Mutating an antibody Fv against MqsR

The target is the motility quorum-sensing regulator MqsR, from Pseudomonadota: MEKRSAHYDLDDIKDVVARLGIRAFTRSSIDGGAEMGLASREMIAVVLGVERGMFYKSMTTYQDHKVWQDVYHVPTRAGPAYVKFTLRSSGSVVISFKRL

The starting design, numbered sequentially along each chain: VH: QVQLVQSGAEVKKPGASVKVSCKASGYSSTNEKMHWVRQAPGQGLEWMGRINFILFVIKYAPRLQDRVTMTRDTSTSTVYMELSSLRSEDTAVYYCARSSKYPDDDDEDEFYWGQGTTVTVSS VL: DVVMTQSPLSLPVTLGQPASISCKSSQSLLEDDGDDSLNWFQQRPGQSPRRLIYKVSNRDSGVPDRFSGSGSGTDFTLKISRVEAEDVGVYYCMQSVESPLTFGQGTRLEIK

This is the structural model for those sequences.
Amino acid sequence: MEKRSAHYDLDDIKDVVARLGIRAFTRSSIDGGAEMGLASREMIAVVLGVERGMFYKSMTTYQDHKVWQDVYHVPTRAGPAYVKFTLRSSGSVVISFKRL
Amino acid sequence: QVQLVQSGAEVKKPGASVKVSCKASGYSSTNEKMHWVRQAPGQGLEWMGRINFILFVIKYAPRLQDRVTMTRDTSTSTVYMELSSLRSEDTAVYYCARSSKYPDDDDEDEFYWGQGTTVTVSS
Amino acid sequence: DVVMTQSPLSLPVTLGQPASISCKSSQSLLEDDGDDSLNWFQQRPGQSPRRLIYKVSNRDSGVPDRFSGSGSGTDFTLKISRVEAEDVGVYYCMQSVESPLTFGQGTRLEIK
């Protein structure tokens, strides 16, 4: 399923990222940002700079129709990034960070 | 269908603490925020803070942040507000209020209010 | 903090006549998505507040169409086209753009 409005409060997502730093990112999102040539501190700064106007869509997975994932298209110094937010049981909130 | 039921009235002495509960009954959304707002007798509304029920992100009004604590119990859909070091000017009705945005294009920005909890601080 | 200033603070009105309440913010309430986050609440005597209007002009469910909101940026208005006895109470505007959320002082509507 898809929708045109963000599921998660962006400012609250940013508060989690500010508190946890790189621990707010999944391994795959860290790897994706590294493949773009971004250091961990740069990935954090990119997420803290996300604006509501960068929102692309929200969607669920086939495996869990109740878990929404918010997708943003975010400019970075290394080009535009595909950034995806959700809440994982681990407490991570950034689950994708990769070249758009 | 969501109803907010608050704990009963309290009478406290200066210097004590009070803990007010707010229970959401019915279905809850995954993007729900619970606010606390108080109203002193004959006065207007003062926002105290709010908790994002899912992300556990709490924001406090700066004037109260040293004395207010908000917590949640996810198993009972209950949020608590605790105010410490009570003074006579803390005498007020304390409201919880739910705000939420639904996931579809019909952004329903709602503010449902509990019935209020009267807290009286007197010696 | 965003200061919300209401006028008038006391509004005596004759039944069946229109009423208008002004709310001004100390800074723009315009969001990046082009919407203003300005809300209007009604508090009847002895009751909890109830939302009337959200995002400047959208009536909440069950709110009579005699209530309308308008405005943009820093200047907002709540109008009641024909005041009824049940409209007695205090009306508050509230901004939800910036933390802390802030209310106007309230406007007491009374029947003459």
């Amino acid at each position: 399923m898809e929708k045109r409005s963000a599921h998660y409060d962006l400012d609250d997502i940013k508060d989690v990222v500010a508190r946890l730093g790189i621990r707010a990112f999944t391994r795959s999102s860290i790897d994706g940002g590294a493949e773009m040539g971004l250091a961990s501190r740069e990935m954090i700064a990119v997420v803290l700079g996300v604006e509501r106007g960068m929102f692309y869509k929200s969607m669920t997975t086939y495996q869990d129709h109740k878990v929404w994932q918010d997708v943003y298209h975010v400019p970075t110094r290394a080009g535009p990034a595909y950034v995806k937010f959700t809440l994982r049981s681990s407490g991570s909130v950034v689950i994708s960070f990769k070249r758009l | 269908q969501v109803q907010l039921v608050q704990s009963g009235a309290e009478v406290k002495k200066p210097g004590a603490s009070v803990k007010v509960s707010c229970k959401a009954s019915g279905y809850s959304s995954t993007n729900e925020k619970m606010h606390w707002v108080r109203q002193a007798p004959g006065q207007g509304l003062e926002w105290m803070g709010r908790i994002n029920f899912i992300l556990f992100v709490i924001k406090y009004a700066p004037r109260l942040q040293d004395r207010v604590t908000m917590t949640r119990d996810t198993s009972t859909s209950t949020v608590y507000m605790e105010l410490s070091s009570l003074r006579s000017e803390d005498t007020a009705v304390y409201y919880c209020a739910r705000s939420s945005k639904y996931p579809d294009d019909d952004d329903e920005d709602e503010f449902y209010w509990g019935q209020g909890t009267t807290v009286t601080v007197s010696s | 903090d965003v200061v919300m200033t209401q006028s008038p603070l006391s509004l005596p009105v004759t039944l069946g006549q229109p009423a208008s309440i002004s709310c001004k913010s100390s800074q723009s309430l315009l969001e990046d998505d082009g919407d203003d986050s300005l809300n209007w609440f009604q508090q009847r005597p002895g009751q909890s507040p109830r939302r009337l209007i959200y995002k400047v002009s959208n009536r909440d469910s069950g709110v009579p169409d005699r209530f309308s909101g308008s405005g943009s940026g820093t200047d907002f208005t709540l109008k009641i086209s024909r005041v009824e006895a049940e409209d007695v109470g205090v009306y508050y505007c509230m901004q939800s753009v910036e933390s802390p959320l802030t209310f106007g002082q309230g406007t007491r509507l009374e029947i003459k």

Every structure and outcome here comes from computational prediction, and none is measured.

1. What does heavy-chain V57→N + P103→W + D105→Q do to the starting design? It is predicted to weaken binding greatly. Heavy-chain V57 originally rests against target D12 and D15, and heavy-chain P103 against target W68. The mutant has no reliable placement, perhaps because a polar amide and a bulky ring fit those spots poorly.

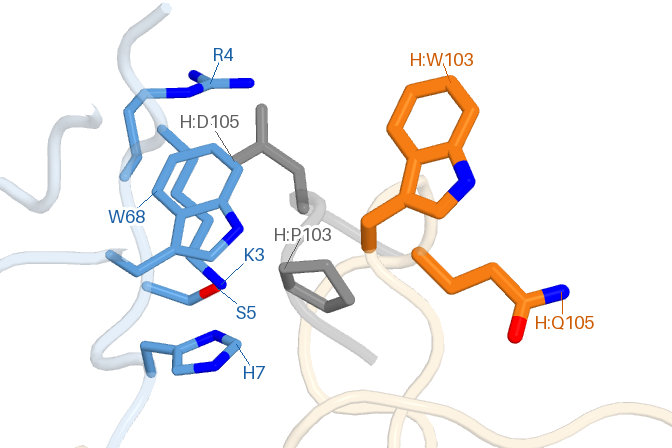
Heavy-chain P103→W + D105→Q near target K3, H7 and W68, with old side chains gray, new ones orange and target residues blue. Only one of the repeated predictions is pictured each time, with dashes for its possible hydrogen bonds; only those that persist from model to model count as bonds in the text.

2. How about heavy-chain N31→D + K33→N? This pair is predicted to be very harmful. Heavy-chain K33 forms a salt bridge with target D9, which heavy-chain N31 grazes. Removing a positive charge and adding a negative one beside that aspartate may be why no convincing complex emerges.

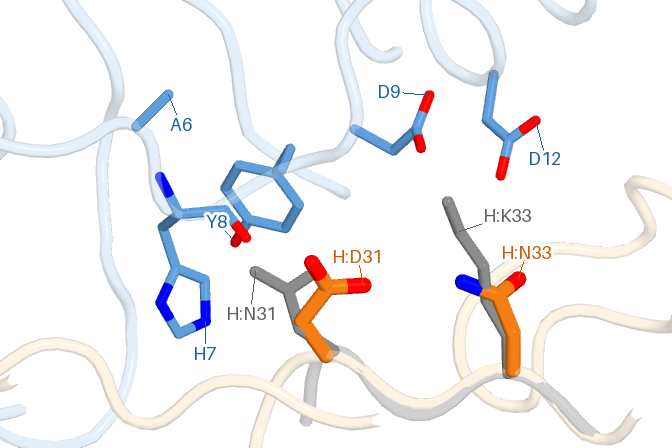
Heavy-chain N31→D + K33→N beside target H7, Y8, D9 and D12.

3. What follows from heavy-chain I54→R + Y102→F? The mutant is predicted to strengthen binding and becomes the working design. The arginine only brushes target L87, as the isoleucine does, while the phenylalanine just reaches target K3. Light-chain D32 no longer lies near target E51, which may ease repulsion, but neither mutation can take the credit alone.

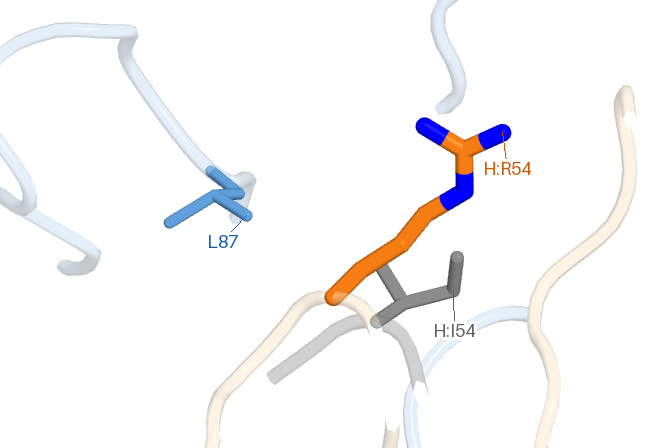
Heavy-chain I54→R beside target L87.

4. Does light-chain D32→Q matter? It is predicted to be harmless but no real help, and is not kept. The aspartate skims target R52, whereas the glutamine lies against it and hydrogen-bonds to the backbone of target R52 and G53. Extra contacts need not improve a design.

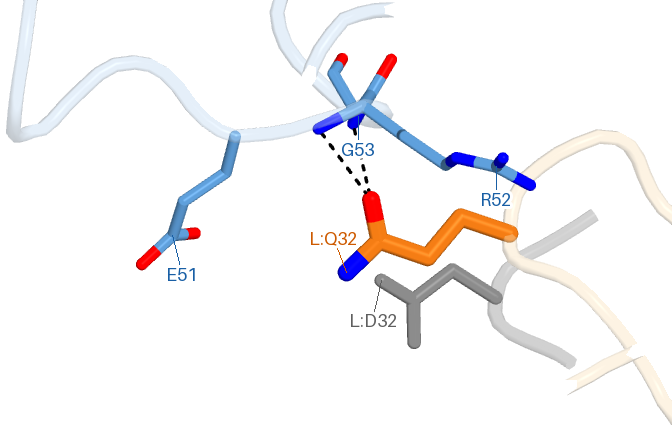
Light-chain D32→Q with target E51, R52 and G53.

5. What happens with heavy-chain K59→N + P103→I? Binding is predicted to weaken sharply, and the position of the antibody becomes uncertain. Asparagine cannot replace the lysine's salt bridge to target D15, and isoleucine reshapes the residue resting on target W68. Either could be responsible.

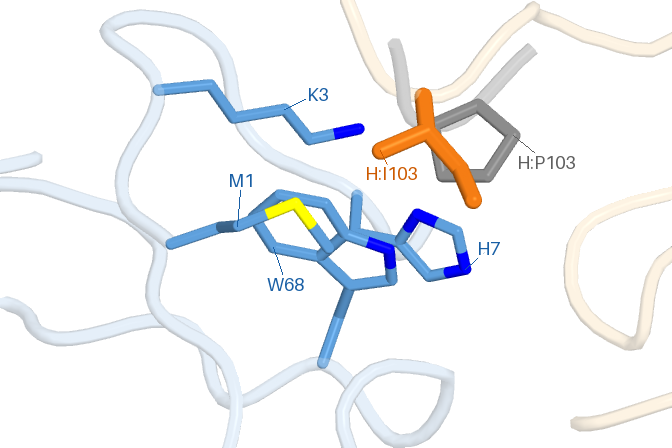
Heavy-chain P103→I near target K3, H7 and W68.

6. And heavy-chain K101→A alone? It is predicted to be very harmful. The lysine donates a hydrogen bond to the backbone of target A6, which a methyl group cannot do, and the mutant finds no dependable fit. The loop in its present form seems to rely on that lysine.

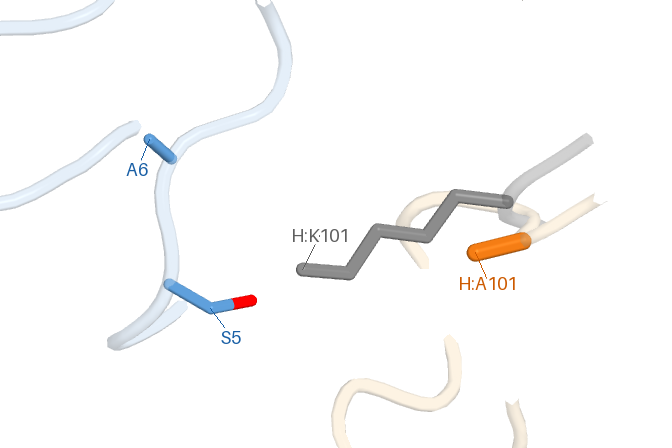
Heavy-chain K101→A beside target S5 and A6.

7. What of heavy-chain F56→Y + K101→P + P103→K? The combination is predicted to be helpful and is carried forward. The contacts do not explain why: hydrogen bonds to target R19 and A6 disappear, along with packing against target W68 and I13. Moving the lysine along the loop may compensate, and heavy-chain K101 is evidently dispensable in this setting.

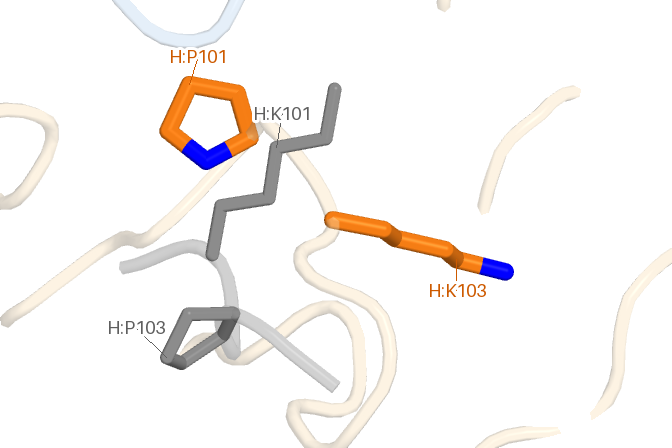
Heavy-chain K101→P + P103→K, with no target residue near enough to draw.

8. Where does heavy-chain P101→A + E108→K lead? It is predicted to strengthen binding and joins the working design. Neither position holds a steady target contact before or after, so altered loop flexibility or charge is only a guess. Alanine now occupies heavy-chain position 101, suggesting that its cost in mutant 6 depends on its neighbors.

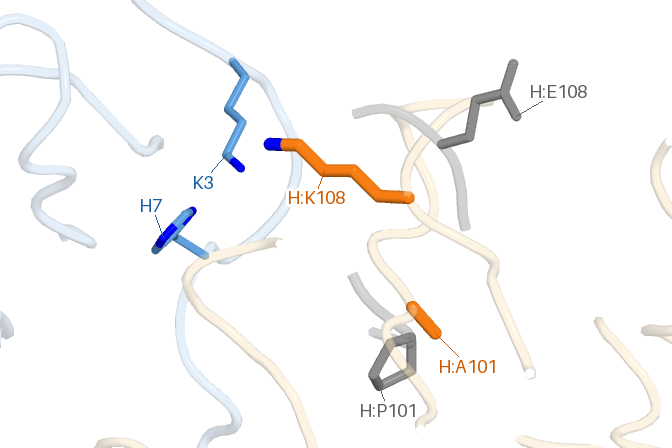
Heavy-chain P101→A + E108→K with target K3 and H7.

9. What should we expect from heavy-chain S29→L? This mutation is predicted to be helpful, and it stays. Neither side chain engages the target, but the antibody shifts: heavy-chain F102 and K103 settle against target Y8, and that lysine makes a backbone-to-backbone hydrogen bond with target H7. Heavy-chain K33 loses its packing against target D9 but keeps the salt bridge. The leucine presumably acts indirectly.

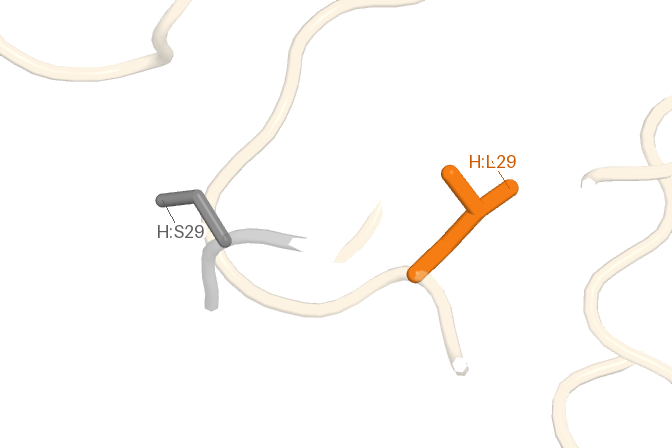
Heavy-chain S29→L, with no target residue within drawing distance.

10. How does heavy-chain S99→T + heavy-chain K103→P + light-chain S96→D fare? It is predicted to weaken binding greatly, leaving no trustworthy arrangement of the complex. Neither serine has a steady target partner, but the lysine pairs with the backbone of target H7. Proline lacks a backbone NH and could break that pairing, though the other mutations may contribute.

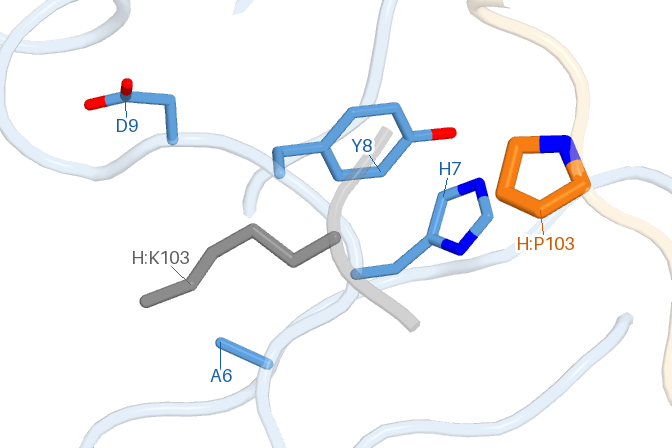
Heavy-chain K103→P alongside target A6, H7, Y8 and D9.

11. What comes of heavy-chain K33→L + F102→Y + D104→S? The trio is predicted to be very harmful. Leucine forfeits the salt bridge to target D9, tyrosine keeps target H7 but loses Y8, and serine gives up the hydrogen bond to target S5. The bridges from heavy-chain R50 to target D9 and heavy-chain K59 to target D15 also vanish, suggesting a wider loss of charge pairing.

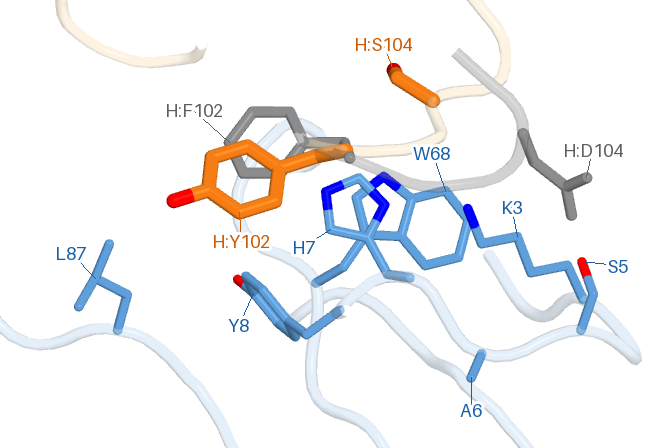
Heavy-chain F102→Y + D104→S among target K3, S5, H7 and Y8.

12. What about heavy-chain E32→D + K103→P? Binding is predicted to weaken severely, and the mutant cannot be placed with confidence. The glutamate has no lasting target contact, so suspicion falls on losing the lysine's hold on target H7, Y8 and D9, although this pair cannot prove it.

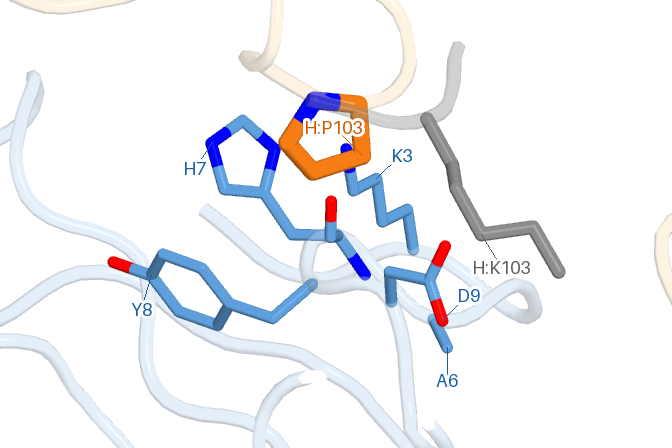
Heavy-chain K103→P near target K3, H7, Y8 and D9.

13. What does heavy-chain V57→K + heavy-chain K103→Q + light-chain D33→N bring? It is predicted to be very harmful, with no clear bound arrangement. Glutamine retains a backbone NH, so the original lysine's charge near target D9 may matter too. Alternatively, replacing the compact valine could spoil the fit against target D12 and D15.

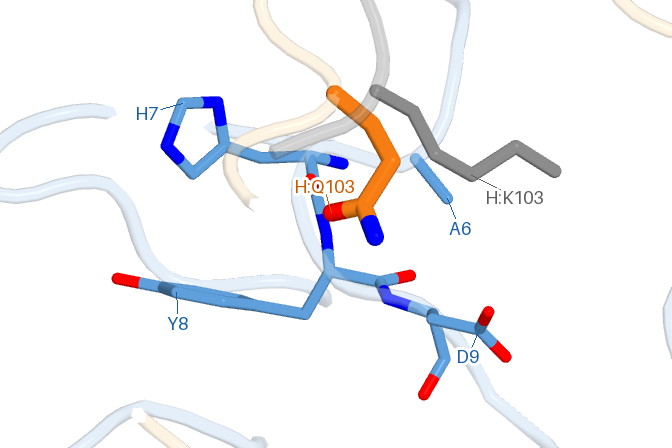
Heavy-chain K103→Q beside target A6, H7, Y8 and D9.

14. How does the design respond to heavy-chain R50→K + L55→V + D104→S? These mutations are predicted to weaken binding greatly. Arginine bridges both target D9 and D12, while lysine reaches only D12. The shorter valine keeps target V16 and L87 but loses D12 and R19. New hydrogen bonds from the serine's backbone to target K3 and H7 apparently cannot compensate, nor can a new bridge from heavy-chain K33 to target D12.

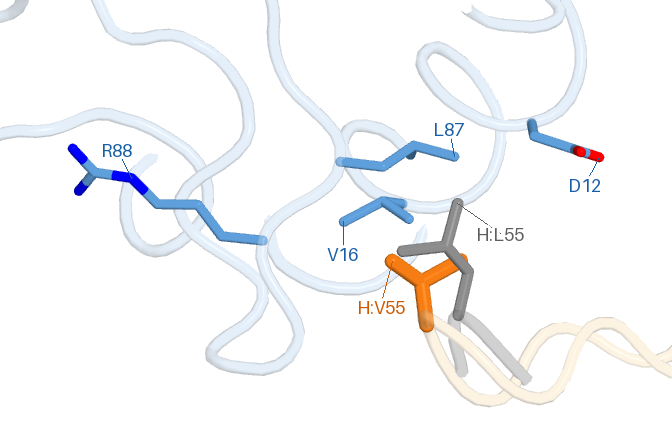
Heavy-chain L55→V with target D12, V16, L87 and R88.

15. What is the effect of heavy-chain R50→P + R54→E + D104→R? The set is predicted to be very harmful, and no credible complex results. It replaces the residues that bridge target D9 and D12, lean on target L87 and hydrogen-bond to target S5. The lost salt bridges are a plausible cause, but the effects cannot be separated.

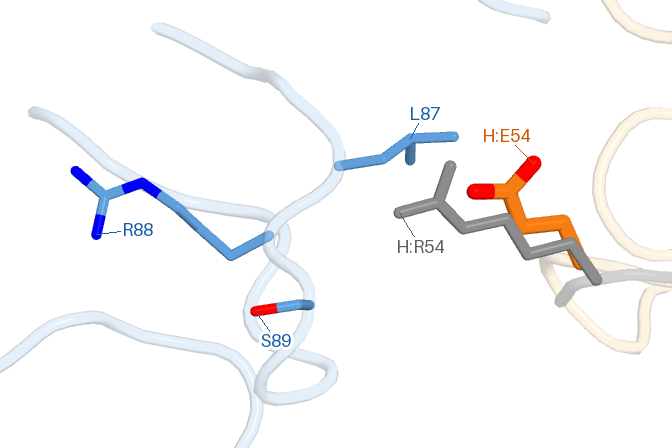
Heavy-chain R54→E near target L87, R88 and S89.

16. And heavy-chain R50→H + R54→M + K103→Y? Binding is predicted to weaken steeply, with the antibody's placement unresolved. Histidine is shorter than arginine and mostly neutral, making it an unlikely bridge between target D9 and D12. All three mutations remove positive charge, which probably suits this acidic surface poorly.

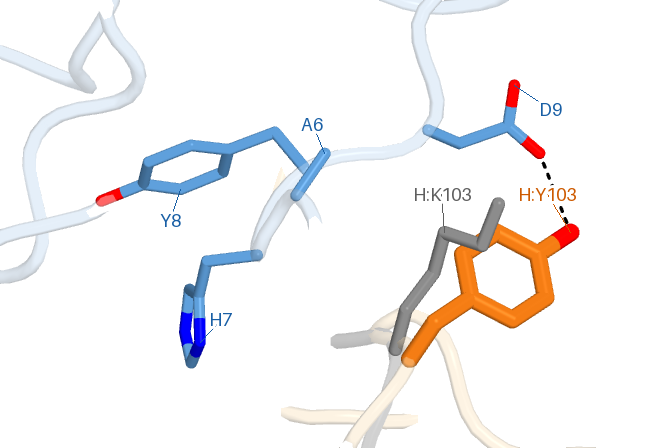
Heavy-chain K103→Y alongside target A6, H7, Y8 and D9.

17. What results from heavy-chain K103→P + light-chain V56→A? The pair is predicted to be very harmful. The antibody shifts, and the proline's backbone bonds to target S5 in place of the lysine's contacts with target H7, Y8 and D9. Heavy-chain R50 loses target D9, and heavy-chain L55 loses target V16 and R19. Gains that include a salt bridge from light-chain E31 to target R52 seem insufficient.

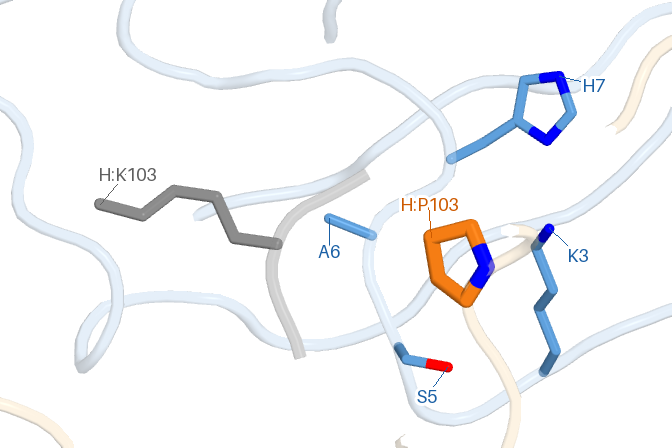
Heavy-chain K103→P with target K3, S5, A6 and H7.

The best design is mutant 9, which carries heavy-chain S29→L + I54→R + F56→Y + K101→A + Y102→F + P103→K + E108→K and an unchanged light chain. It is predicted to bind far more strongly than the start, with moderate confidence in the modelled interface.

Its sequence: VH: QVQLVQSGAEVKKPGASVKVSCKASGYSLTNEKMHWVRQAPGQGLEWMGRINFRLYVIKYAPRLQDRVTMTRDTSTSTVYMELSSLRSEDTAVYYCARSSAFKDDDDKDEFYWGQGTTVTVSS VL: DVVMTQSPLSLPVTLGQPASISCKSSQSLLEDDGDDSLNWFQQRPGQSPRRLIYKVSNRDSGVPDRFSGSGSGTDFTLKISRVEAEDVGVYYCMQSVESPLTFGQGTRLEIK

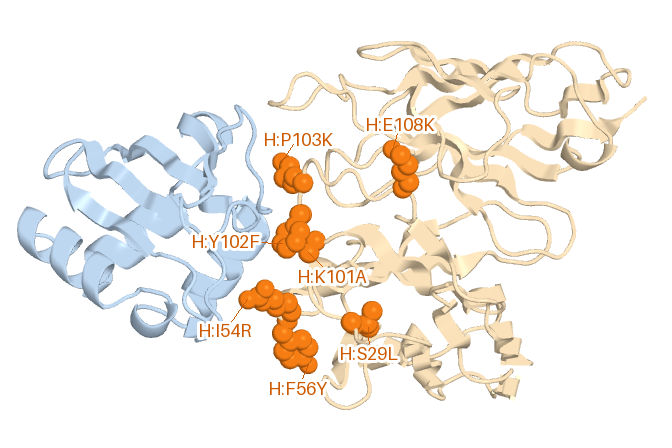
The whole final complex, with the target pale blue, the binder pale orange and side chains that differ from the start as orange spheres.

So what does MqsR want from a binder? The predictions favor positive side chains facing its aspartates: heavy-chain K33 at target D9, heavy-chain R50 spanning target D9 and D12, and heavy-chain K59 at target D15. Heavy-chain N52 adds a polar partner for target D12. Beside these, they favor aliphatic packing, with heavy-chain L55 reaching target D12, V16 and L87, and compact heavy-chain V57 against target D12 and D15.

Along the target loop from S5 to D9, the favored design offers an aromatic ring at heavy-chain F102, packing and a backbone hydrogen bond at heavy-chain K103, and a hydrogen-bonding side chain at heavy-chain D104. The predictions argue against stripping positive charge from the salt bridges, shortening the interface leucine, or restoring proline at heavy-chain position 103 once that backbone pairs with target H7. Each of these warnings is an inference from mutants that carry several mutations together.